# Mutating an antibody Fv against a Variovorax DUF3297 domain-containing protein

Target, the DUF3297 domain-containing protein from Variovorax: MTEANPIPPLPDHLSIDPRSPHYLAGVFEHDIGIRFNDKERGDVEEYCISEGWIKVPAGKTLDRKGKPLLIKLKGKVEAFYR

Starting Fv, with heavy chain (HC) and light chain (LC) each numbered sequentially: VH: QVQLVQSGAEVKKPGSSVKVSCKASGYTFSVDEMHWVRQAPGQGLEWIGYISPDYSDIEYNQKFKDKATITADESTNTAYMELSSLRSEDTAVYYCARNNYFFKYWGQGTLVTVSS VL: DIQMTQSPSTLSASVGDRVTITCSASSSVGILHWYQQKPGKAPKLLIYTASSRASGVPARFSGSGSGTEFTLTISSLQPDDFATYYCHQRYAYVPTFGQGTKVEVK

This is the structural model for those sequences.
């Protein structure tokens, strides 16, 4: 069950990076679940359902800007509120 | 809804140990990291470490690696932190906090007091 | 590890004041959060991803910044806002908090 306030629908393409055009404020304060190839993951930083991919950290390495290095994994993507 | 309930306050003597529990409900326990954070009286927040409850990932702040042991039990949806060789400077409130992009859900805190 | 340094450590203010708290990172961080904590309570999320207000947080709270410099602003301080504020990064697997900024009655 969702909270009493309306929860925005999860978009087809979502990024946690506030500088991304796919960042959507409001969704992240709710409990988001991402399933990739039918298995839930907790490390997804960006997804696109229609294009079928997720971006996740490549281990624990940071880039020169202090961000995790991300890799794109292609497959079936589902996003939902828990 | 997500809920984290910690075990009650403890009073311990120096040299002993304590195990604090954090029971989770309202989410898939095994997927998200459970973090532990301490706050000594009058002090700021200090990160101790985390566990992914399926044991796929465990990390400690270097300061606490010889003090704290973090474990989890998926069958009871409970995370634990054990503190060993207690000293008076280990007196603090210890929080569990669940990570889903940020620490939105915190336990109520467990006061551990170490005194002779 | 990324060190987070808040300024000031303590701030005395009156109701109605504009309060500004800064957080400096030792290296660039992609994502930063702000927490409010009142005595005897767990921290409460205030601002996520540098600038987004959590549900129920009044509009007088705003956040800004990127890279190594971040700011939390309270446009007109209210009695409920006397508390301690922490910045926090959880972008690397080793999260760090700023040391905190206590906002207290002048």
């Amino acid at each position: 069950m969702t909270e009493a306030n309306p929860i925005p629908p999860l978009p087809d393409h979502l990024s946690i990076d506030p500088r991304s055009p796919h960042y959507l404020a409001g969704v992240f304060e709710h409990d988001i679940g991402i399933r990739f190839n039918d298995k839930e993951r907790g490390d997804v930083e960006e997804y696109c359902i229609s294009e079928g991919w997720i971006k996740v950290p490549a281990g624990k390495t940071l880039d020169r800007k202090g961000k995790p290095l991300l890799i794109k994994l292609k497959g079936k993507v589902e996003a939902f509120y828990r | 809804q997500v809920q984290l309930v910690q075990s009650g306050a403890e009073v311990k003597k120096p040299g002993s140990s304590v195990k604090v529990s954090c029971k989770a409900s309202g989410y898939t326990f095994s997927v998200d990291e459970m973090h532990w954070v301490r706050q000594a009286p009058g002090q700021g927040l200090e990160w101790i470490g985390y566990i992914s409850p399926d044991y796929s990932d465990i990390e400690y702040n270097q300061k606490f690696k010889d003090k704290a042991t973090i474990t989890a039990d998926e069958s009871t949806n409970t995370a634990y932190m054990e503190l060993s060789s207690l000293r008076s400077e280990d007196t603090a409130v210890y929080y569990c906090a669940r990570n889903n992009y940020f620490f939105k859900y915190w336990g109520q805190g467990t006061l551990v007091t170490v005194s002779s | 590890d990324i060190q987070m340094t808040q300024s000031p450590s303590t701030l005395s203010a009156s109701v109605g004041d504009r309060v500004t708290i800064t957080c400096s990172a030792s290296s660039s961080v992609g994502i930063l959060h702000w927490y409010q904590q009142k005595p005897g309570k767990a921290p409460k999320l205030l601002i996520y991803t540098a600038s987004s207000r959590a549900s129920g947080v009044p509009a007088r709270f705003s956040g800004s910044g990127s890279g190594t410099e971040f700011t939390l602003t309270i446009s007109s301080l209210q009695p409920d806002d006397f508390a301690t504020y922490y910045c926090h990064q959880r972008y690397a697997y080793v999260p760090t908090f700023g040391q905190g900024t206590k906002v207290e009655v002048k």

All structures and binding effects here were computed, not measured, and experiments might show something different.

## Trial 1: HC V31G

HC V31, in CDR-H1, rested against E40 and R41 of the target. Introducing HC V31G was predicted to lower binding sharply. The variant could not be placed reliably on the target. Glycine has no side chain to cover the aliphatic stems of those charged residues, and it may also have loosened the loop. The starting design remained the parent.

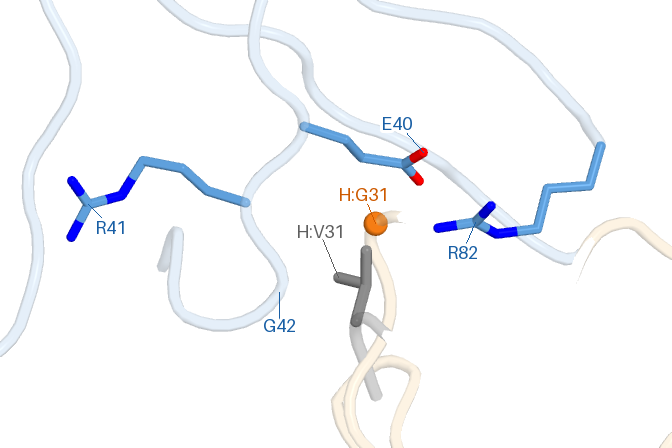
HC V31G near target E40, R41, G42 and R82, with the old side chain in gray, the new one in orange and target residues in blue. The close-ups each come from a single predicted structure, whose polar contacts are dashed; the text counts only contacts that most of the models share.

## Trial 2: HC Y101P

HC Y101, in CDR-H3, lay against a hydrophobic patch formed by target I16, F28, I32 and V44, and hydrogen-bonded to the V44 backbone. The prediction for HC Y101P was a probable impairment of binding. No dependable pose emerged. Proline could supply neither the broad ring nor its hydroxyl, and it probably constrained the loop as well.

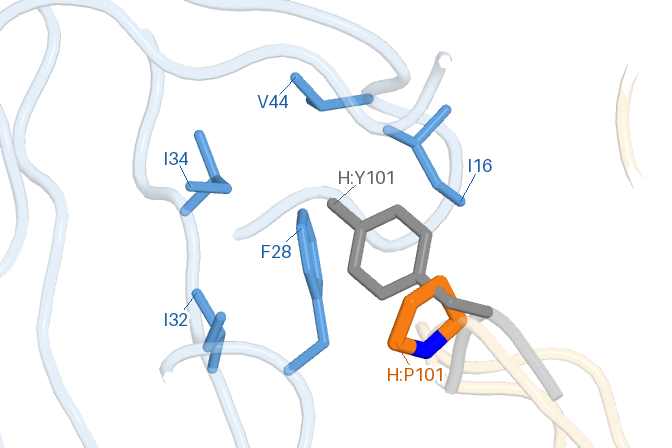
HC Y101P with target I16, F28, I32, I34 and V44.

## Trial 3: HC F102I/LC Y48V

HC F102, in CDR-H3, contacted target F28 and E29. The framework residue LC Y48 also leaned on E29 and hydrogen-bonded to the target backbone at G26. Next to the parent, the HC F102I/LC Y48V variant was predicted to bind far worse. Its position on the target was uncertain. Replacing both rings with smaller, branched side chains plausibly left this target loop poorly covered, though neither mutation could be blamed individually.

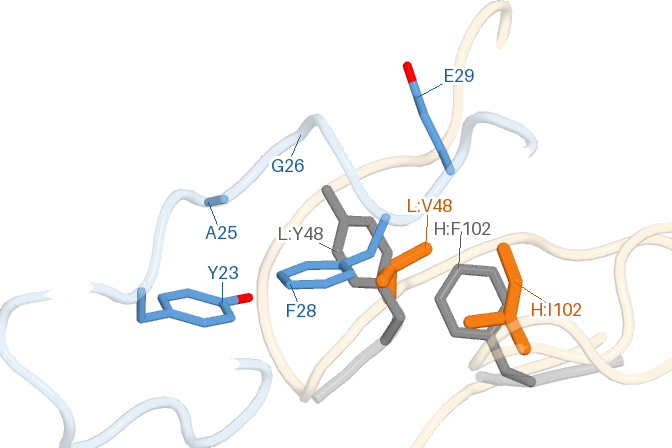
HC F102I/LC Y48V with target Y23, G26, F28 and E29.

## Trial 4: HC D57L

HC D57, in CDR-H2, formed a salt bridge with target K60. When HC D57L was modeled, it appeared to impair binding. The complex had no trustworthy pose. Leucine resembles aspartate in shape but cannot pair with a lysine's charge, which suggested that the acid mattered here.

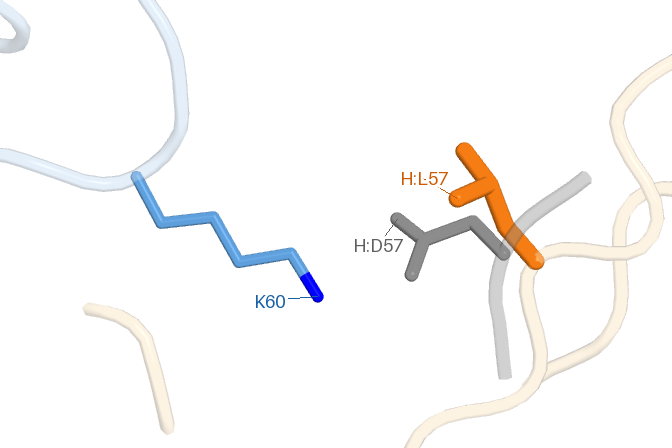
HC D57L, laid onto the earlier design's pose, with target K60.

## Trial 5: HC E59Y/HC K104Y

HC E59, in CDR-H2, also formed a salt bridge with target K60. HC K104, in CDR-H3, lay along target E29 and hydrogen-bonded to its backbone. Under HC E59Y/HC K104Y, predicted binding was much worse. The binding mode was left unresolved. Each tyrosine removed a charge that complemented the nearby target residue, and either loss, or the added bulk, could have been responsible.

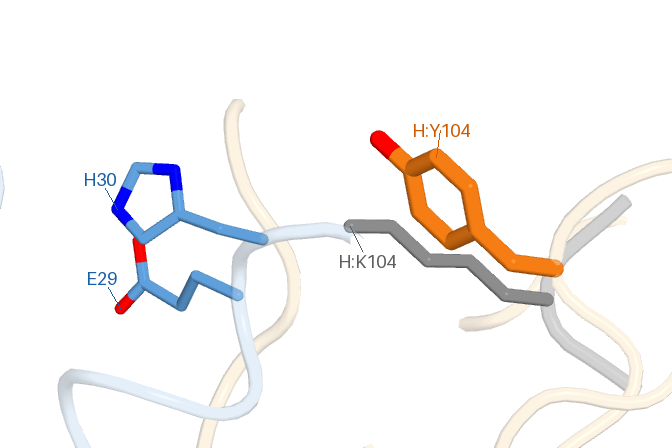
HC K104Y with target E29 and H30.

## Trial 6: HC T28V/LC I31L

HC T28, in CDR-H1, hydrogen-bonded to target E40, while LC I31, in CDR-L1, sat against target I16. Introducing HC T28V/LC I31L was expected to weaken binding greatly. The variant did not settle into a credible pose. Valine lacks threonine's hydroxyl, and leucine branches at a different carbon from isoleucine. Either conservative change might have spoiled a close fit.

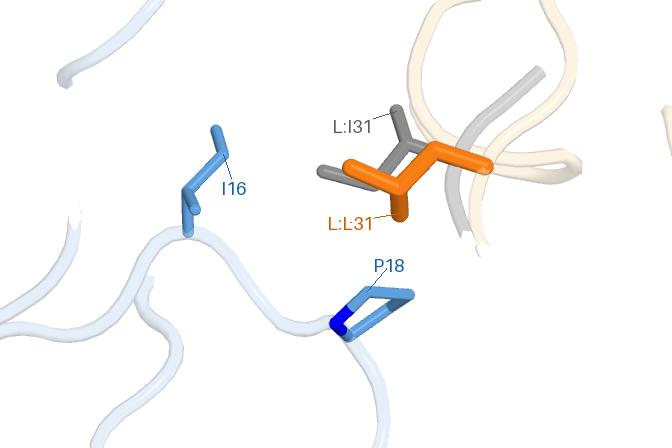
LC I31L, laid onto the earlier design's pose, with target I16 and P18.

## Trial 7: LC G30N

LC G30, in CDR-L1, only grazed target P18, G66 and K67. The computed verdict on LC G30N was a probable improvement in binding. The asparagine made light contact with target D17, P18, R19 and P68, and LC Y48 gained a hydrogen bond to target E29. A small polar side chain may have suited this charged edge, or steadied the loop, but such faint contacts did not clearly explain the gain. This variant became the parent.

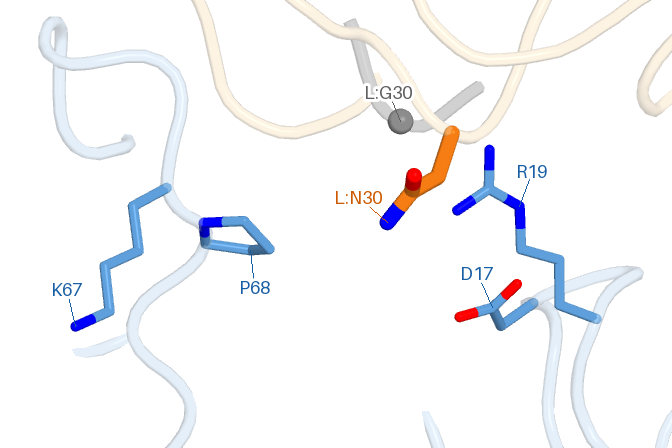
LC G30N with target D17, R19, K67 and P68.

## Trial 8: HC Y101W

In the new parent, HC Y101 touched target I16, F28 and I32 and kept its hydrogen bond to the V44 backbone. Compared with that parent, the HC Y101W variant bound worse in the prediction. Tryptophan still met I16 and F28 but lost both I32 and the V44 bond. Next door, HC N100 traded its bond to the target I32 backbone for one to target D31, and LC Y48 lost its bond to target E29. Aromatic character alone seemed insufficient, since the site apparently favored tyrosine's size and hydroxyl.

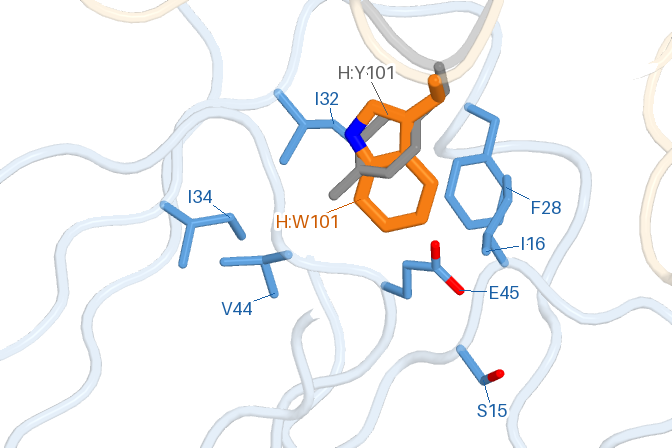
HC Y101W with target I16, F28, I32 and V44.

## Trial 9: HC N100Q

HC N100, in CDR-H3, hydrogen-bonded to the backbone of target I32. The modeled effect of HC N100Q was to impair binding. Glutamine kept that bond, while the one between LC Y48 and target E29 disappeared. The extra methylene may have nudged the interface, though the local contacts offered little explanation.

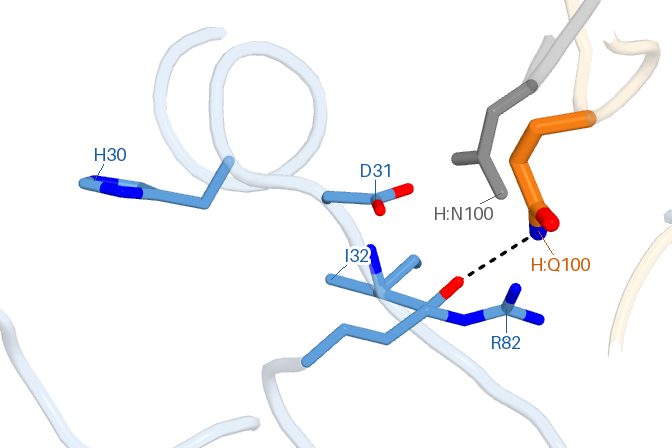
HC N100Q with target H30, D31, I32 and R82.

## Trial 10: LC Y91H

LC Y91, in CDR-L3, rested on target P68. With LC Y91H, computed binding was worse. Histidine still reached P68, and LC Y48 gained contact with target F28 but lost its hydrogen bond to E29. A smaller, more polar ring may have covered the proline less well. The parent was unchanged.

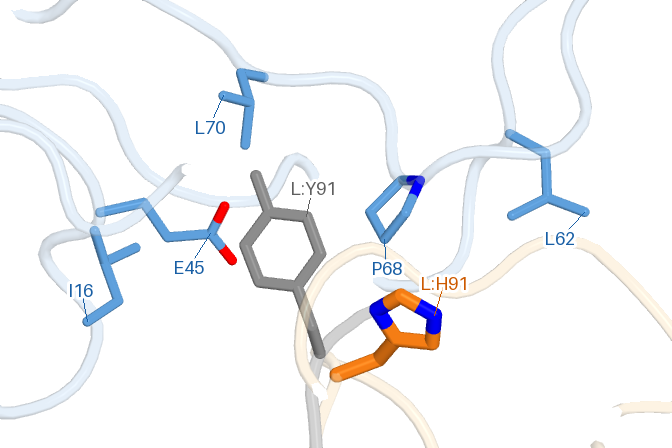
LC Y91H with target I16, L62, P68 and L70.

## Trial 11: LC Y93D

LC Y93, in CDR-L3, had contacted target K60 in the starting design but only brushed target L62 in the parent. Introducing LC Y93D was predicted to reduce binding substantially. No convincing pose was found. The parent's slight contact did not account for so large an effect. Possibly the ring supported the loop, or a short, charged side chain was unwelcome beside the leucine.

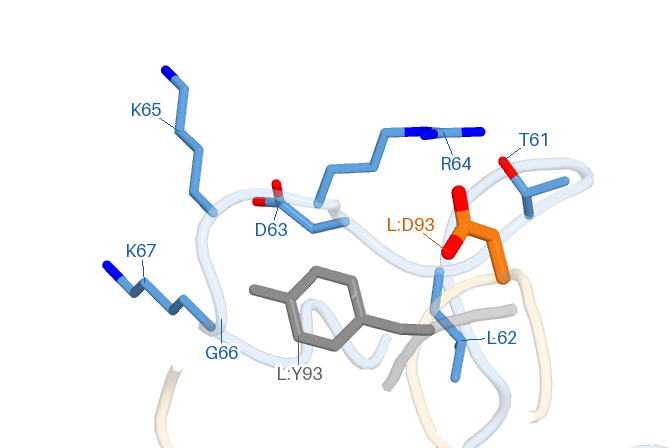
LC Y93D, laid onto the earlier design's pose, with target T61 through K67.

## Trial 12: LC A54M/LC Y91H

LC A54, in CDR-L2, scarcely reached target E29, and LC Y91 lay against target P68. For LC A54M/LC Y91H, the prediction was a probable improvement in binding. Methionine now pressed against E29, and histidine kept the P68 contact. As in trial 10, LC Y48 picked up target F28 and gave up its bond to E29.

Because LC Y91H alone had been unfavorable on the same parent, the gain pointed to LC A54M, at least in this pairing. Its long, flexible side chain probably covered the glutamate's stem where alanine fell short. Both mutations were carried forward.

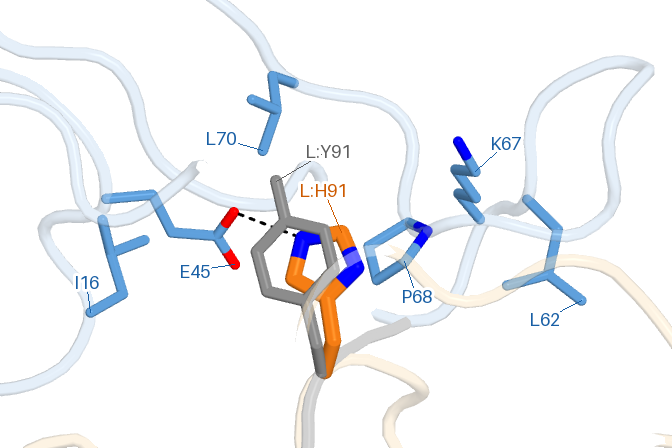
LC Y91H with target L62, K67, P68 and L70.

## Trial 13: HC Y101I

HC Y101 still contacted target I16, F28 and I32 and bonded to the V44 backbone. Set beside the parent, the HC Y101I variant was expected to bind far worse. It could not be positioned with confidence. Isoleucine is hydrophobic, but it is shorter than tyrosine and has no hydroxyl. Together with proline and tryptophan, it suggested that this site needed both a well-sized ring and a polar tip that reached the target backbone.

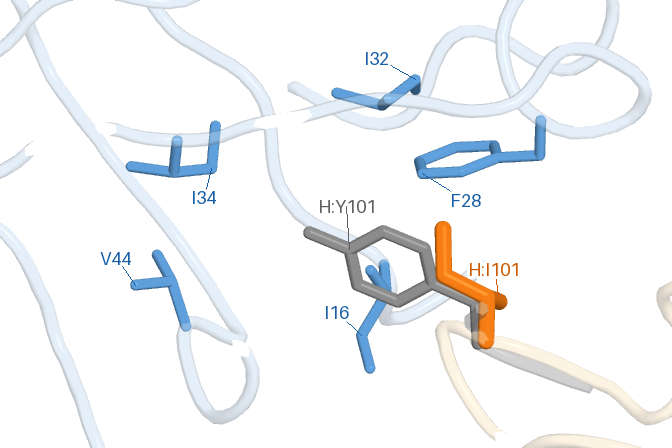
HC Y101I with target I16, F28, I32, I34 and V44.

## Trial 14: HC D32F

HC D32, in CDR-H1, formed a salt bridge with target R82. In the starting design it had also sat near the like charge of target D31. HC D32F, as modeled, appeared to enhance binding.

Phenylalanine lay against target E40 and G42, and HC Y27 came into contact with R82. Hydrogen bonds appeared from HC T28 to target E40 and from LC H91 to the target G66 backbone. Meanwhile HC N100, HC Y101 and HC K104 lost their packing with target D31, I32 and E29, respectively. The ring's new surface contact, perhaps with the removal of an acid from an acidic neighborhood, seemed to outweigh the lost salt bridge. This variant became the parent.

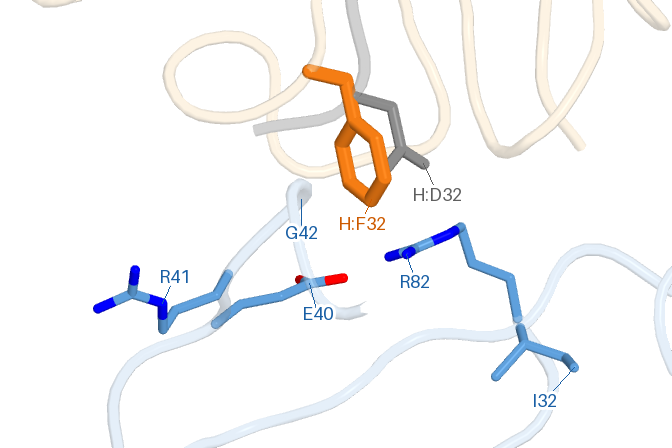
HC D32F with target I32, E40, R41, G42 and R82.

## Trial 15: HC F102Y/HC K104H

HC F102 rested against target F28, and HC K104 hydrogen-bonded to the target E29 backbone. Under HC F102Y/HC K104H, predicted binding was far worse.

Tyrosine kept the F28 contact and added a bond to its backbone, but histidine made no lasting contact. New hydrogen bonds linked the HC I58 backbone to target K60 and LC Y48 to the E29 backbone. Those from LC S52, LC S55 and LC H91 to target Y23, E29 and G66, respectively, were lost. Both variants lacking HC K104 had fared badly, consistent with a need for a long, positive side chain, but each carried a second mutation.

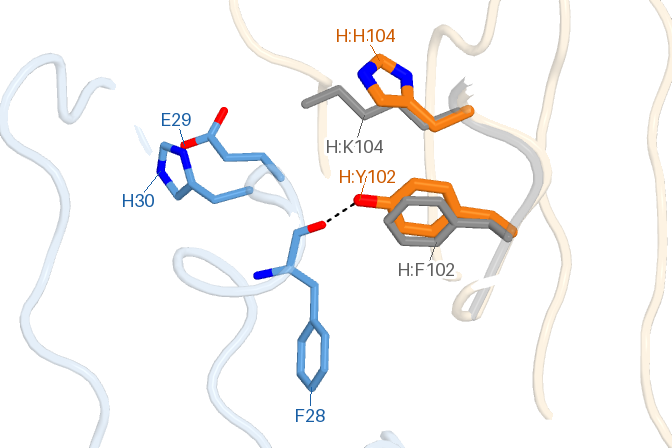
HC F102Y/HC K104H with target F28, E29 and H30.

## Trial 16: LC T49S

LC T49, in CDR-L2, nestled against target P18 and Y23 and hydrogen-bonded to Y23. Introducing LC T49S was predicted to lower binding severely. Serine kept all of these contacts, although on the other chain HC F32 lost touch with target E40. Threonine's methyl group may have tightened the fit or oriented the hydroxyl, but the contacts did not explain the size of the drop.

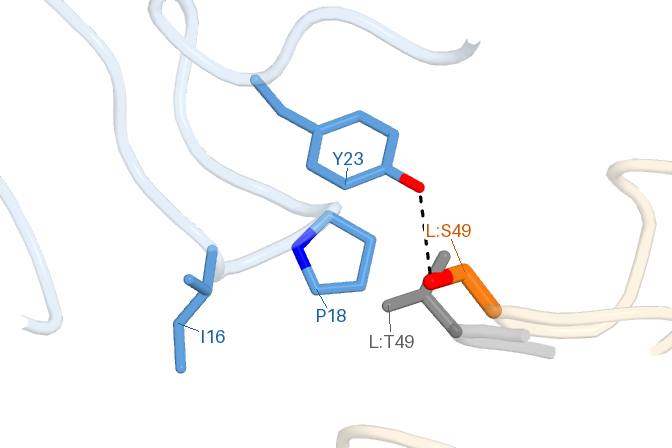
LC T49S with target I16, P18 and Y23.

## Trial 17: HC Y55F/HC N100Q

HC Y55, in CDR-H2, had no persistent target contact. HC N100 hydrogen-bonded to target D31 and to the I32 backbone. The computed result for HC Y55F/HC N100Q was a probable impairment of binding.

Phenylalanine likewise made no stable contact, and glutamine kept only the I32 bond. HC Y27 lost target R82, HC F32 lost target E40, and LC S55 lost its side-chain bond to target E29. The result agreed with trial 9 in suggesting that the shorter amide fitted better, though a contribution from HC Y55F could not be excluded.

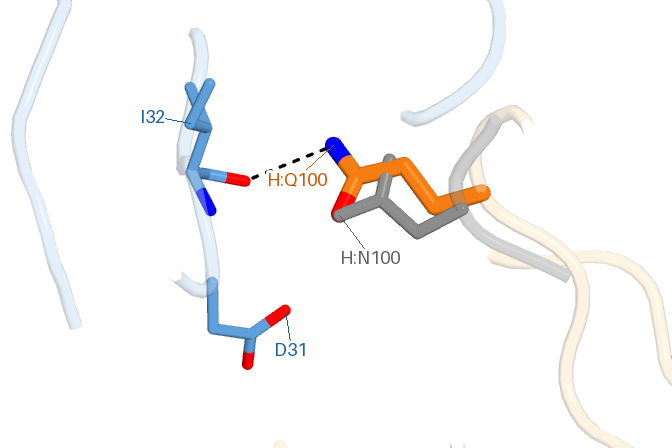
HC N100Q with target D31 and I32.

## Trial 18: HC Y50L

HC Y50, in CDR-H2, hydrogen-bonded to target K60. Relative to the parent, the HC Y50L variant was predicted to bind worse. Leucine made no sustained target contact, and HC F32 again slipped from target E40. As with HC D57L, the likely cost was replacing a polar partner of the lysine with a hydrocarbon.

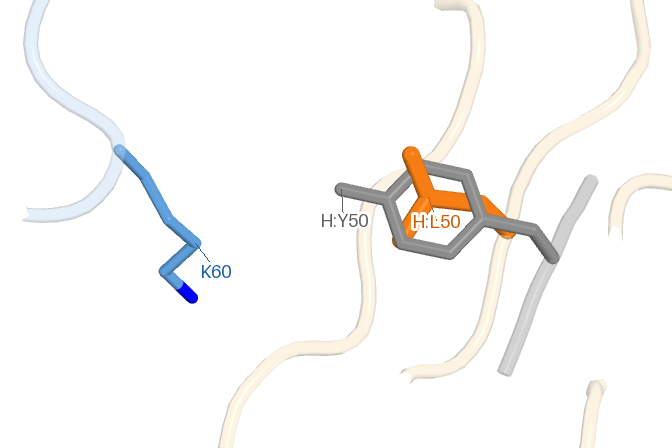
HC Y50L with target K60.

## The best design and what the target favors

The best design came from trial 14 and carried HC D32F/LC G30N/LC A54M/LC Y91H. It was predicted to bind far better than the start, with a confidently modeled interface.

Final sequence: VH: QVQLVQSGAEVKKPGSSVKVSCKASGYTFSVFEMHWVRQAPGQGLEWIGYISPDYSDIEYNQKFKDKATITADESTNTAYMELSSLRSEDTAVYYCARNNYFFKYWGQGTLVTVSS VL: DIQMTQSPSTLSASVGDRVTITCSASSSVNILHWYQQKPGKAPKLLIYTASSRMSGVPARFSGSGSGTEFTLTISSLQPDDFATYYCHQRHAYVPTFGQGTKVEVK

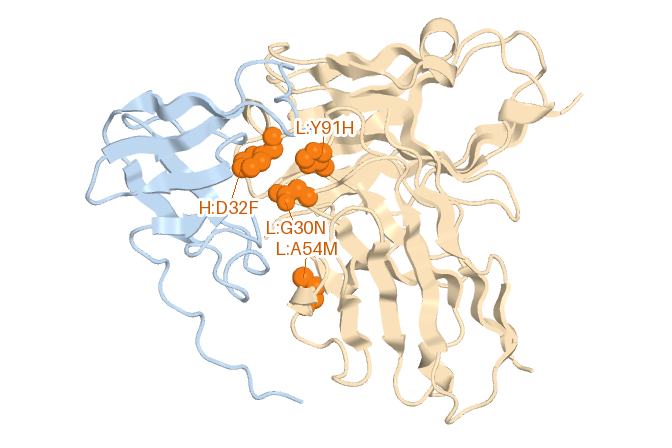
The whole final complex, with the target in pale blue, the binder in pale orange and side chains that differ from the start as orange spheres.

At the target's hydrophobic patch, the predictions favored tyrosine at HC 101, covering I16 and F28 and bonding to the V44 backbone. Beside it, they favored asparagine at HC 100 for target D31 and I32. Target K60 was best served by polar partners: HC Y50, the acid HC D57 and, less certainly, HC E59.

Charged target residues also offered surface to cover. The predictions favored HC V31 and HC F32 against E40, and LC M54 against E29. HC F102, HC K104 and LC Y48 lined the target loop from G26 to E29, although they were only tested in pairs.

On the light chain, the predictions favored threonine at LC 49 against target P18 and Y23. They also favored asparagine at LC 30, which in the final model bonded to target D17, and tyrosine at LC 93, which there spread across target P57, K60, L62 and P68. LC H91 was retained without evidence that it helped by itself.

The predictions argued against replacing HC Y101, removing polar partners of target K60, shrinking HC V31 or putting an acid at LC 93. Even conservative swaps at well-fitted positions were costly. The predicted gains came with larger side chains at positions that had hardly reached the target, or where a ring could replace an acid beside an acidic surface.